Client: A phenylalanine juts from a helix of my target, a thioredoxin-like fold domain-containing protein, and my 68-residue minibinder is modelled around it.

The target sequence is: MLPISSVWADTFVVFERPQQLHPDRVLVLVAEIENCSFCERVKQDFLLPLSLNKQWSSRFQVARIDLDSPQKLVDFVGQTTSQKAFAASLGADFSPTLMFLNPLSGARVGEDIVGLVTPDFYGFYLQQQIARAHEQLSQ

The starting binder is: SEIRRIFEVLERLLHIAHRRGDRRGIRAVFEAMDELFRAFPESEEVAEVMSEFFRKNLSIIKDFFRDQ

Backbone model:
């Protein structure tokens, strides 16, 4: 009776503050909008399986922001802003966009992945960006 | 390299399809790129050229998927 899909939709947390983040894991920040089927596919087919893979799960963490939401968050310099304003400050203007950020500073440590264009390449490129970003954190 | 030449042809086809409003042509280019990746999944060159393709054509990609 209960829909399984609603459990998957709530699997990844909303970004609210840097203090919620694990300091040794790459932040994969998902910029999304409401009712976005490509966003759900990225989360369900790529991010969730990778987050459950023991080889990868300790290198990254996922959080979401909504490109259109006025919901408040605390940014990486300790200022309260909205999800919408924060996304704009990062230059994110397309749903879905995955950003690869340093969890302490919010600095980019990988190249953004915009949209879901080539599904077979997407998984490879996601892993590549996490690996590169994680290496950069360890430097 | 032959990989770069193939992607240069694909990029030209993308631009032609985009100018014509040919959504099937755009999708066919994306599918061909994914097929090339499947044929050479461990090629660092294919992966790099695909990443470069996405960077160079980001505006066309965004337009195509926003019109869905």
């Amino acid at each position: 009776m209960l829909p399984i899909s609603s459990v998957w939709a709530d699997t990844f947390v909303v970004f609210e503050r840097p203090q919620q983040l694990h300091p040794d894991r790459v932040l994969v920040l998902v910029a999304e909008i409401e009712n976005c089927s490509f966003c759900e596919r990225v989360k369900q087919d790529f991010l969730l399986p990778l987050s459950l893979n023991k080889q990868w799960s300790s290198r990254f963490q996922v959080a979401r922001i909504d490109l259109d939401s006025p919901q408040k968050l605390v940014d990486f310099v300790g200022q309260t802003t909205s999800q919408k304003a924060f996304a704009a400050s990062l230059g994110a203007d397309f749903s879905p966009t995955l950003m690869f950020l340093n969890p302490l500073s919010g600095a980019r440590v990988g190249e953004d992945i915009v949209g879901l264009v080539t599904p077979d390449f997407y998984g490879f490129y996601l892993q590549q960006q996490i690996a590169r970003a994680h290496e950069q954190l360890s430097q | 390299s032959e990989i770069r030449r193939i992607f240069e042809v694909l990029e030209r086809l993308l631009h032609i399809a985009h100018r014509r409003g040919d959504r099937r042509g755009i999708r066919a280019v994306f599918e061909a790129m994914d097929e090339l990746f499947r044929a050479f999944p461990e090629s660092e060159e294919v992966a790099e050229v695909m990443s470069e393709f996405f960077r160079k054509n980001l505006s066309i990609i965004k337009d195509f998927f926003r019109d869905q």

Consultant: That is the target's Phe121, which meets binder helices 2 and 3. Every structure here is computed rather than measured, as is every verdict on whether binding rises, falls or holds.

Client: The binder's Phe37, on helix 2, rests against target Asp120, Phe121 and Phe124. Does F37M hurt binding?

Consultant: Yes, predicted binding suffers badly, and no reliable pose emerges. A flexible methionine probably cannot stand in for a flat ring against the two target phenylalanines.

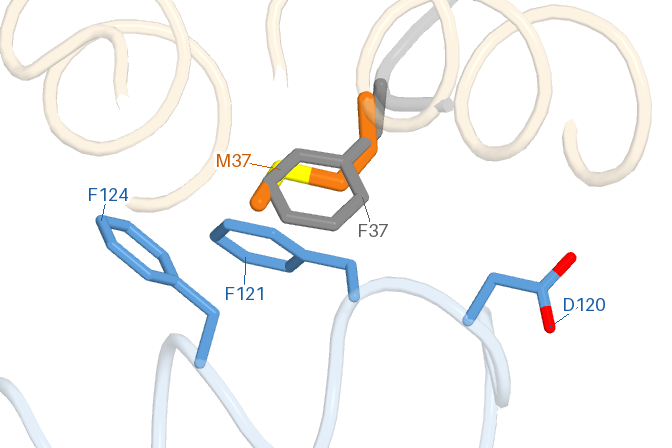
F37M beside target Asp120, Phe121 and Phe124, with the old side chain gray, the new one orange and target residues blue. The close-ups each come from a single predicted structure, whose polar contacts are dashed; a bond that most other predictions lack is treated as absent in the text.

Client: Nearby, binder Arg38 forms a salt bridge with target Asp120. Which binds more tightly, the R38V variant or the starting design?

Consultant: The starting design, by prediction. Valine still touches Asp120, and binder Phe54 gains a contact with target Tyr125, but the lost charge pairing likely matters more.

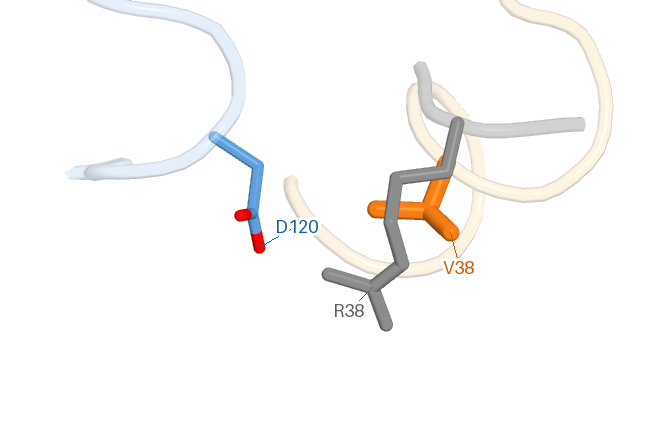
R38V beside target Asp120.

Client: On helix 3, binder Ala47 touches target Phe121 and Phe124, while binder Arg66 lies against target Phe94 and hydrogen-bonds to the Asp93 backbone. With A47G/R66W, does the binder hold on any differently?

Consultant: Yes, it is predicted to lose much of its hold, with no dependable placement. Glycine may loosen the helix, or tryptophan may crowd the target; their effects cannot be separated.

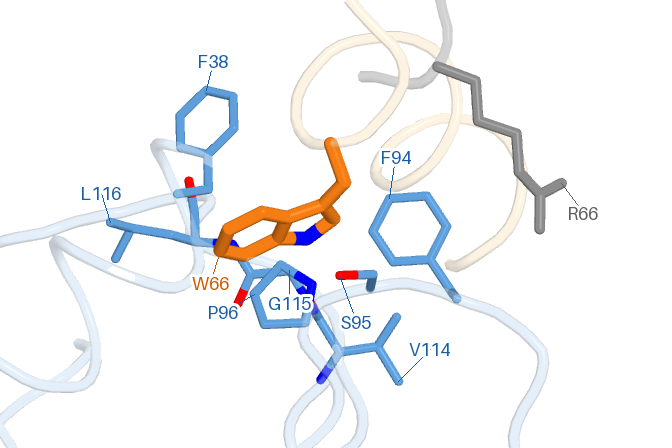
R66W, laid onto the earlier design's pose, near target Phe38, Phe94 and Val114.

Client: Binder Phe54, on helix 3, contacts target Val117, Thr118 and Phe121. In what direction, if any, would F54L move binding?

Consultant: Upward, in the prediction, so this becomes the working design. Leucine keeps Val117 and Phe121 and trades Thr118 for target Tyr125, while binder Met33 now reaches Thr118. The smaller side chain may let both helices settle more snugly.

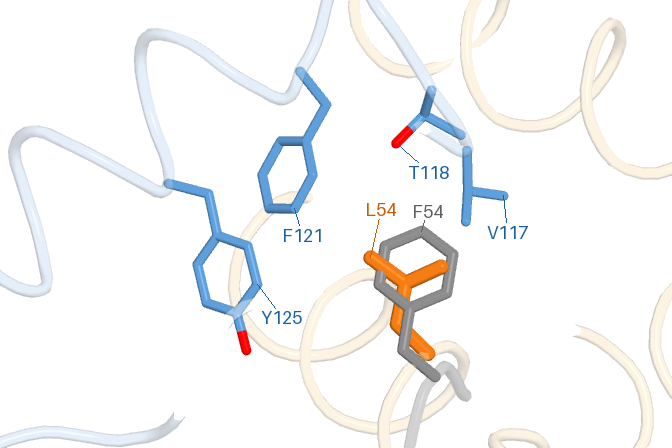
F54L among target Val117, Thr118, Phe121 and Tyr125.

Client: Back at binder Arg38, paired with target Asp120, would binding be better or worse after R38H?

Consultant: Worse, as computed. Histidine only grazes Asp120. Like valine, this shorter, mostly neutral residue makes no salt bridge, which probably explains both losses.

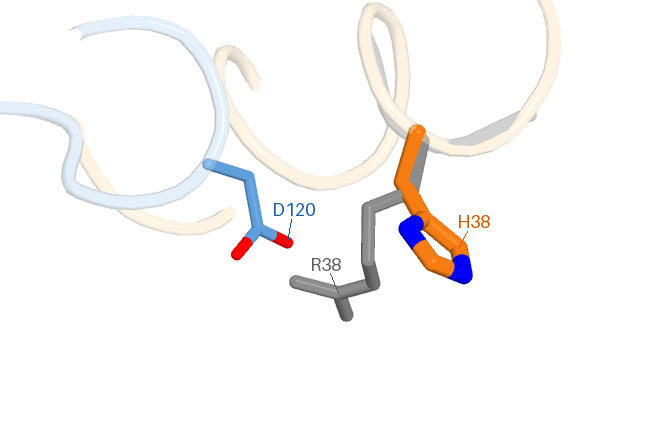
R38H beside target Asp120.

Client: Binder Asp34 touches target Thr118, Pro119 and Asp120 and hydrogen-bonds to the backbone of Asp120 and Phe121. Binder Phe37 covers Asp120, Phe121 and Phe124. Does D34M/F37K bring stronger binding than the working design?

Consultant: No, predicted binding weakens sharply, leaving no trustworthy pose. Methionine cannot reproduce aspartate's hydrogen bonds, and lysine brings a charge to an aromatic patch. Either could be responsible.

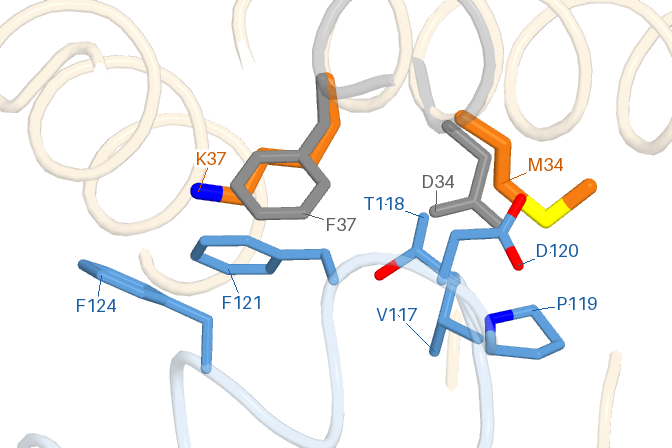
D34M/F37K, laid onto the earlier design's pose, near target Thr118, Asp120, Phe121 and Phe124.

Client: Binder Arg55, on helix 3, makes a salt bridge with target Glu111. Does R55I hurt binding?

Consultant: No, predicted binding is essentially unchanged, and the working design keeps arginine. Isoleucine leans on Glu111 without pairing charges, so this bridge seems dispensable.

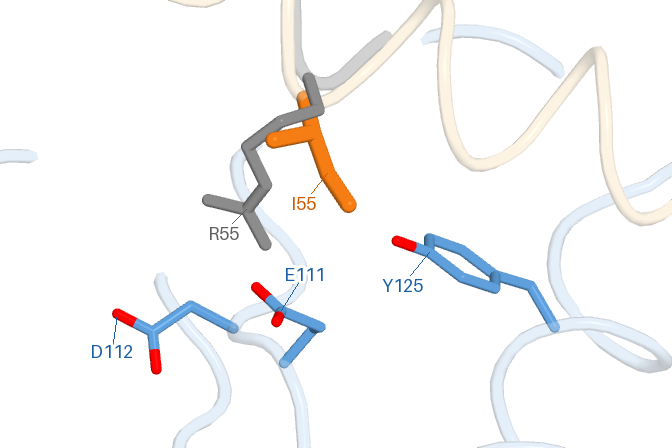
R55I near target Glu111, Asp112 and Tyr125.

Client: Late in helix 3, binder Phe65 meets the target's Phe38, Phe94 and Val117. Which binds more tightly, the F65M variant or the working design?

Consultant: The variant is predicted to, and F65M is carried forward. Methionine keeps those partners and adds target Gly115 and Leu116, perhaps because a flexible chain follows the loop better than a ring. Binder Phe30 gains target Thr118, and target Val117 exchanges binder Leu54 for Phe64.

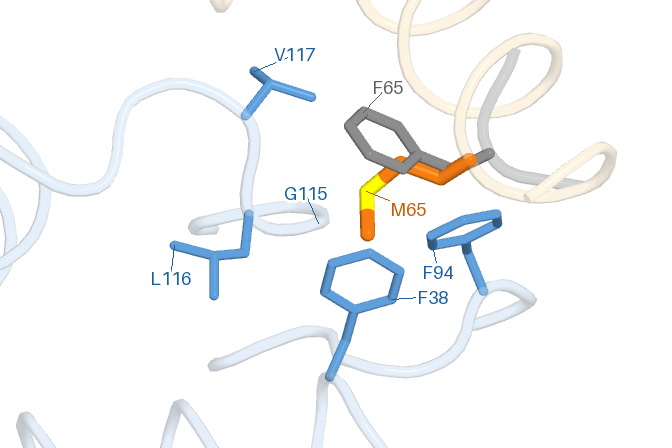
F65M among target Phe38, Phe94, Gly115, Leu116 and Val117.

Client: Binder Arg55 pairs with target Glu111, and binder Lys62 bridges to target Asp93 while lying across Phe94 and Val114. If we swap in R55M/K62R, does the hold change?

Consultant: Yes, the modelled hold is far weaker. The pose shifts: Met55 meets target Gln128, Arg62 merely brushes Val114, and binder Phe64 and Gln68 leave target Val117 and Phe38, respectively. Since position 55 tolerates isoleucine, losing the lysine is the likelier cause, though it is not tested alone.

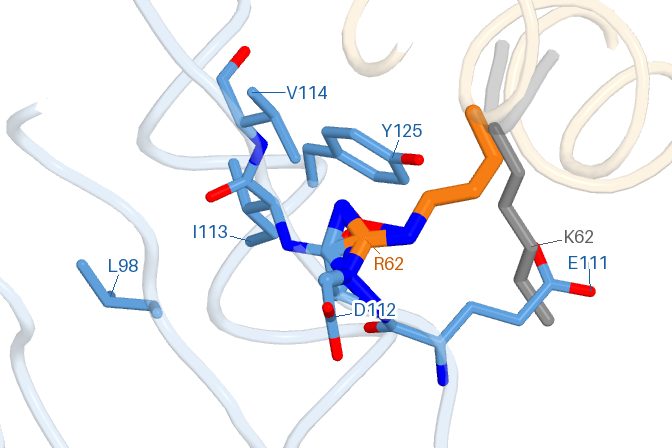
K62R, with the old binder laid onto the new pose, near target Glu111, Val114 and Tyr125.

Client: On helix 3, binder Ser51 touches target Tyr125, and binder Leu58 touches target Val114. Which way, if any, would S51I/L58V move binding?

Consultant: Upward, by computation, and both replacements join the working design. Ile51 reaches target Phe121 as well as Tyr125, while Val58 retains Val114. The pair may fit this hydrophobic surface better, but neither earns the credit alone.

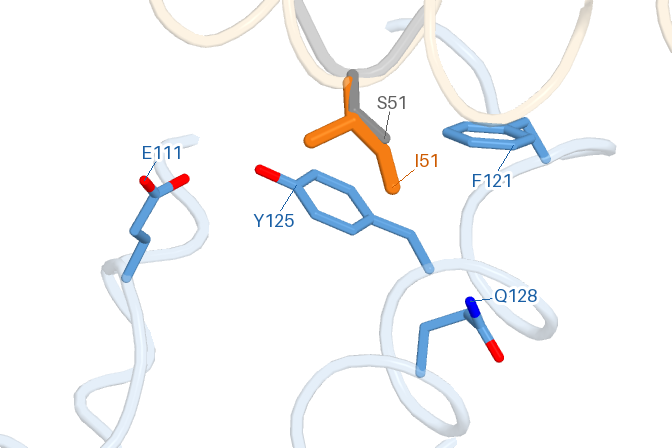
S51I near target Glu111, Phe121, Tyr125 and Gln128.

Client: Binder Arg55 still pairs with target Glu111, and Ile61, further along the same helix, sits on target Val117. Would binding be better or worse after R55Y/I61W?

Consultant: Much worse, the prediction says. Tyr55 hydrogen-bonds to target Glu111 and Tyr125, and Trp61 spreads over target Val114, Gly115 and Val117. Yet binder Leu54, Val58 and Phe64 lose Tyr125, Val114 and Val117, respectively. The added bulk plausibly disrupts the existing packing.

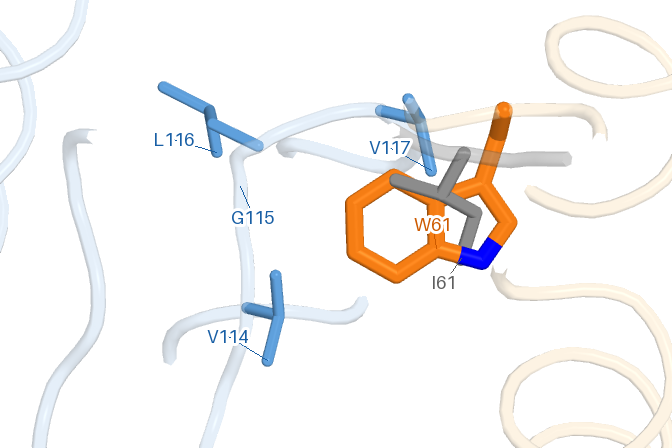
I61W against target Val114, Gly115, Leu116 and Val117.

Client: Does R55H, replacing that same partner of target Glu111, bring stronger binding?

Consultant: No, predicted binding about matches the working design, so arginine stays. Histidine touches and hydrogen-bonds to target Glu111 and Tyr125, and also bonds to the Asp112 backbone. These may simply offset the lost bridge.

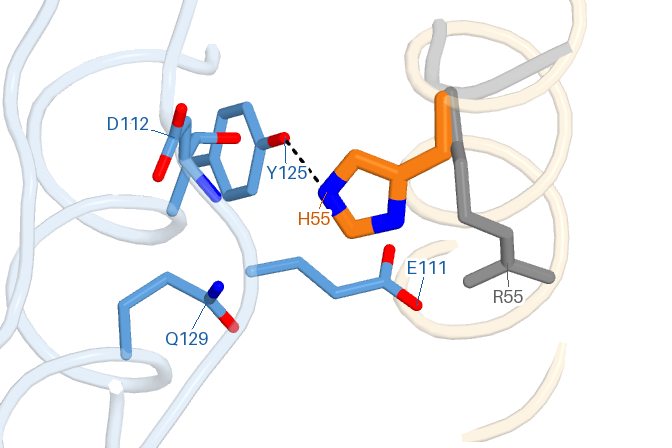
R55H near target Glu111, Asp112, Tyr125 and Gln129.

Client: Binder Phe64, late in helix 3, leans on target Val117. Does F64W hurt binding?

Consultant: No, computed binding is much the same, and phenylalanine stays. Tryptophan touches the same valine, while binder Phe30 loses target Thr118. The larger ring apparently finds nothing more to grip.

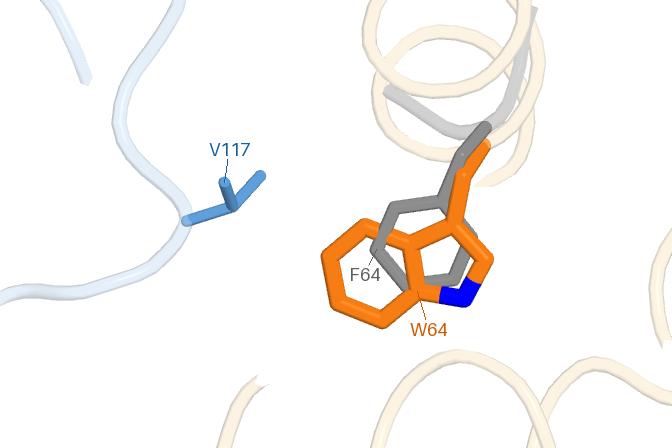
F64W beside target Val117.

Client: Binder Met50, on helix 3, contacts target Thr118 and Phe121, and binder Lys62 engages target Asp93, Phe94 and Val114. Which binds more tightly, M50I/K62M or the working design?

Consultant: The working design, by a wide predicted margin. The variant has no credible pose. Methionine cannot form the bridge to Asp93, which may be costly, but branched isoleucine could also fit poorly at position 50.

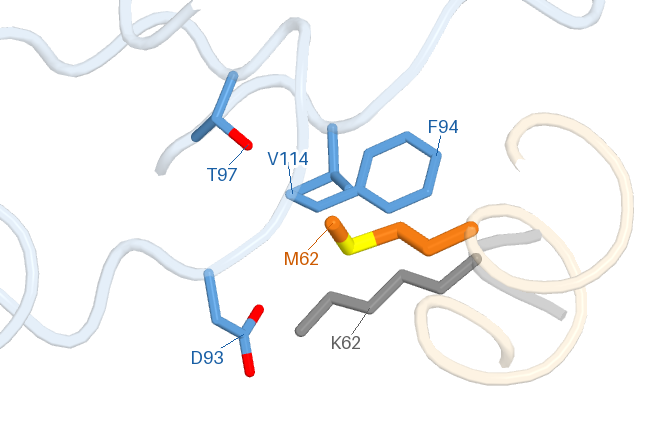
K62M, laid onto the earlier design's pose, near target Asp93, Phe94, Thr97 and Val114.

Client: Binder Phe37 rests on target Asp120, Phe121 and Phe124, and binder Ile51 on target Phe121 and Tyr125. With F37Q/I51D, does the binder hold on differently?

Consultant: Yes, its predicted hold falls steeply, and it cannot be placed with confidence. Both replacements put polar groups against aromatic rings. Losing Phe37 might suffice, given F37M.

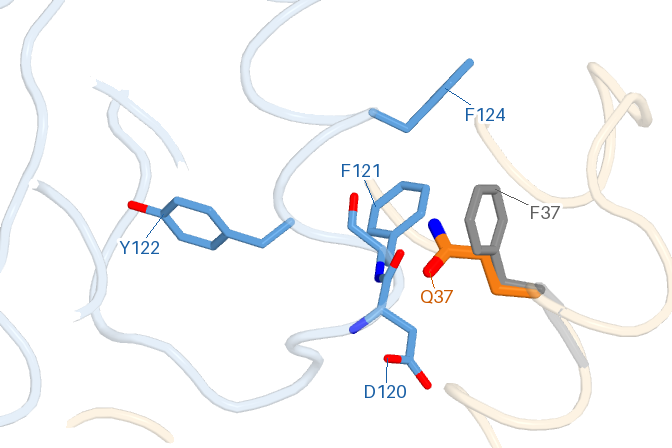
F37Q, laid onto the earlier design's pose, near target Asp120, Phe121, Tyr122 and Phe124.

Client: And I51G alone, removing that side chain from target Phe121 and Tyr125? Where would binding move?

Consultant: It is expected to stay roughly put, so isoleucine remains. Glycine hardly reaches either ring. Binder Glu48 gains a salt bridge with target Arg132, and binder Arg55 trades its bridge to target Glu111 for a hydrogen bond to Tyr125. These may compensate, or Ile51 may contribute little.

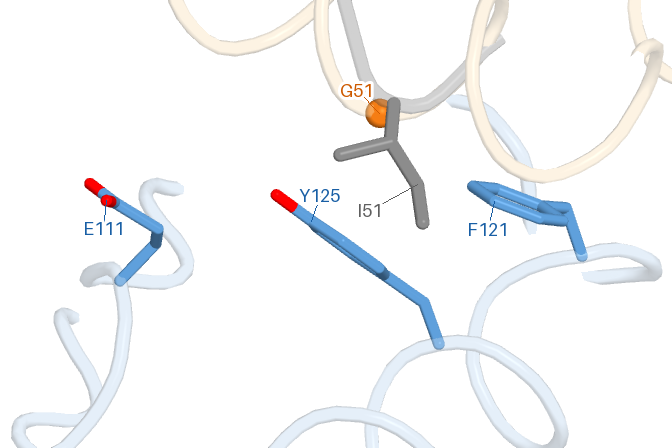
I51G near target Glu111, Phe121 and Tyr125.

Client: Which design comes out best overall?

Consultant: The one carrying S51I/F54L/L58V/F65M, predicted to bind far better than the start, with a confidently modelled interface.

Its sequence is: SEIRRIFEVLERLLHIAHRRGDRRGIRAVFEAMDELFRAFPESEEVAEVMIEFLRKNVSIIKDFMRDQ

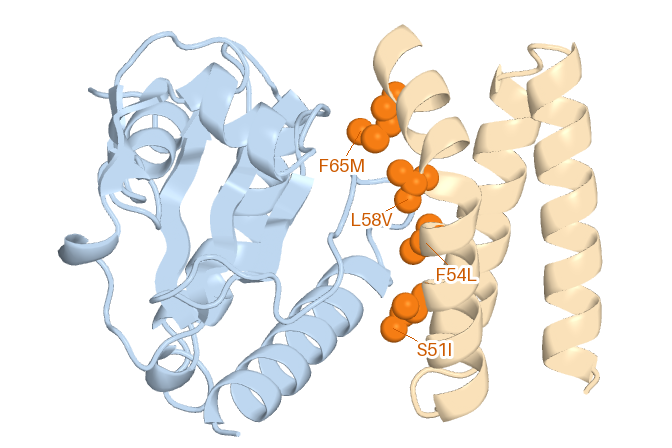
The final complex, with the target pale blue, the binder pale orange and side chains that differ from the start as orange spheres.

Client: So what does this target want from a binder?

Consultant: On helix 2, the predictions favor an aromatic ring at position 37 against target Phe121 and Phe124, and a long, positive side chain at 38 for target Asp120. They also support keeping binder Asp34 for its backbone hydrogen bonds and Lys62 for its bridge to target Asp93, though that evidence comes only from paired replacements.

On helix 3, they favor moderately sized hydrophobic residues: leucine at 54 against target Phe121 and Tyr125, methionine at 65 along the target's Gly115 to Val117 loop, and isoleucine at 51 together with valine at 58. Positions 51, 55 and 64 tolerate some variation.

They disfavor replacing binder Phe37 or removing the charge at 38 and, less certainly, adding bulk at 61. Extra contacts alone do not ensure better predicted binding, especially when neighboring residues lose theirs.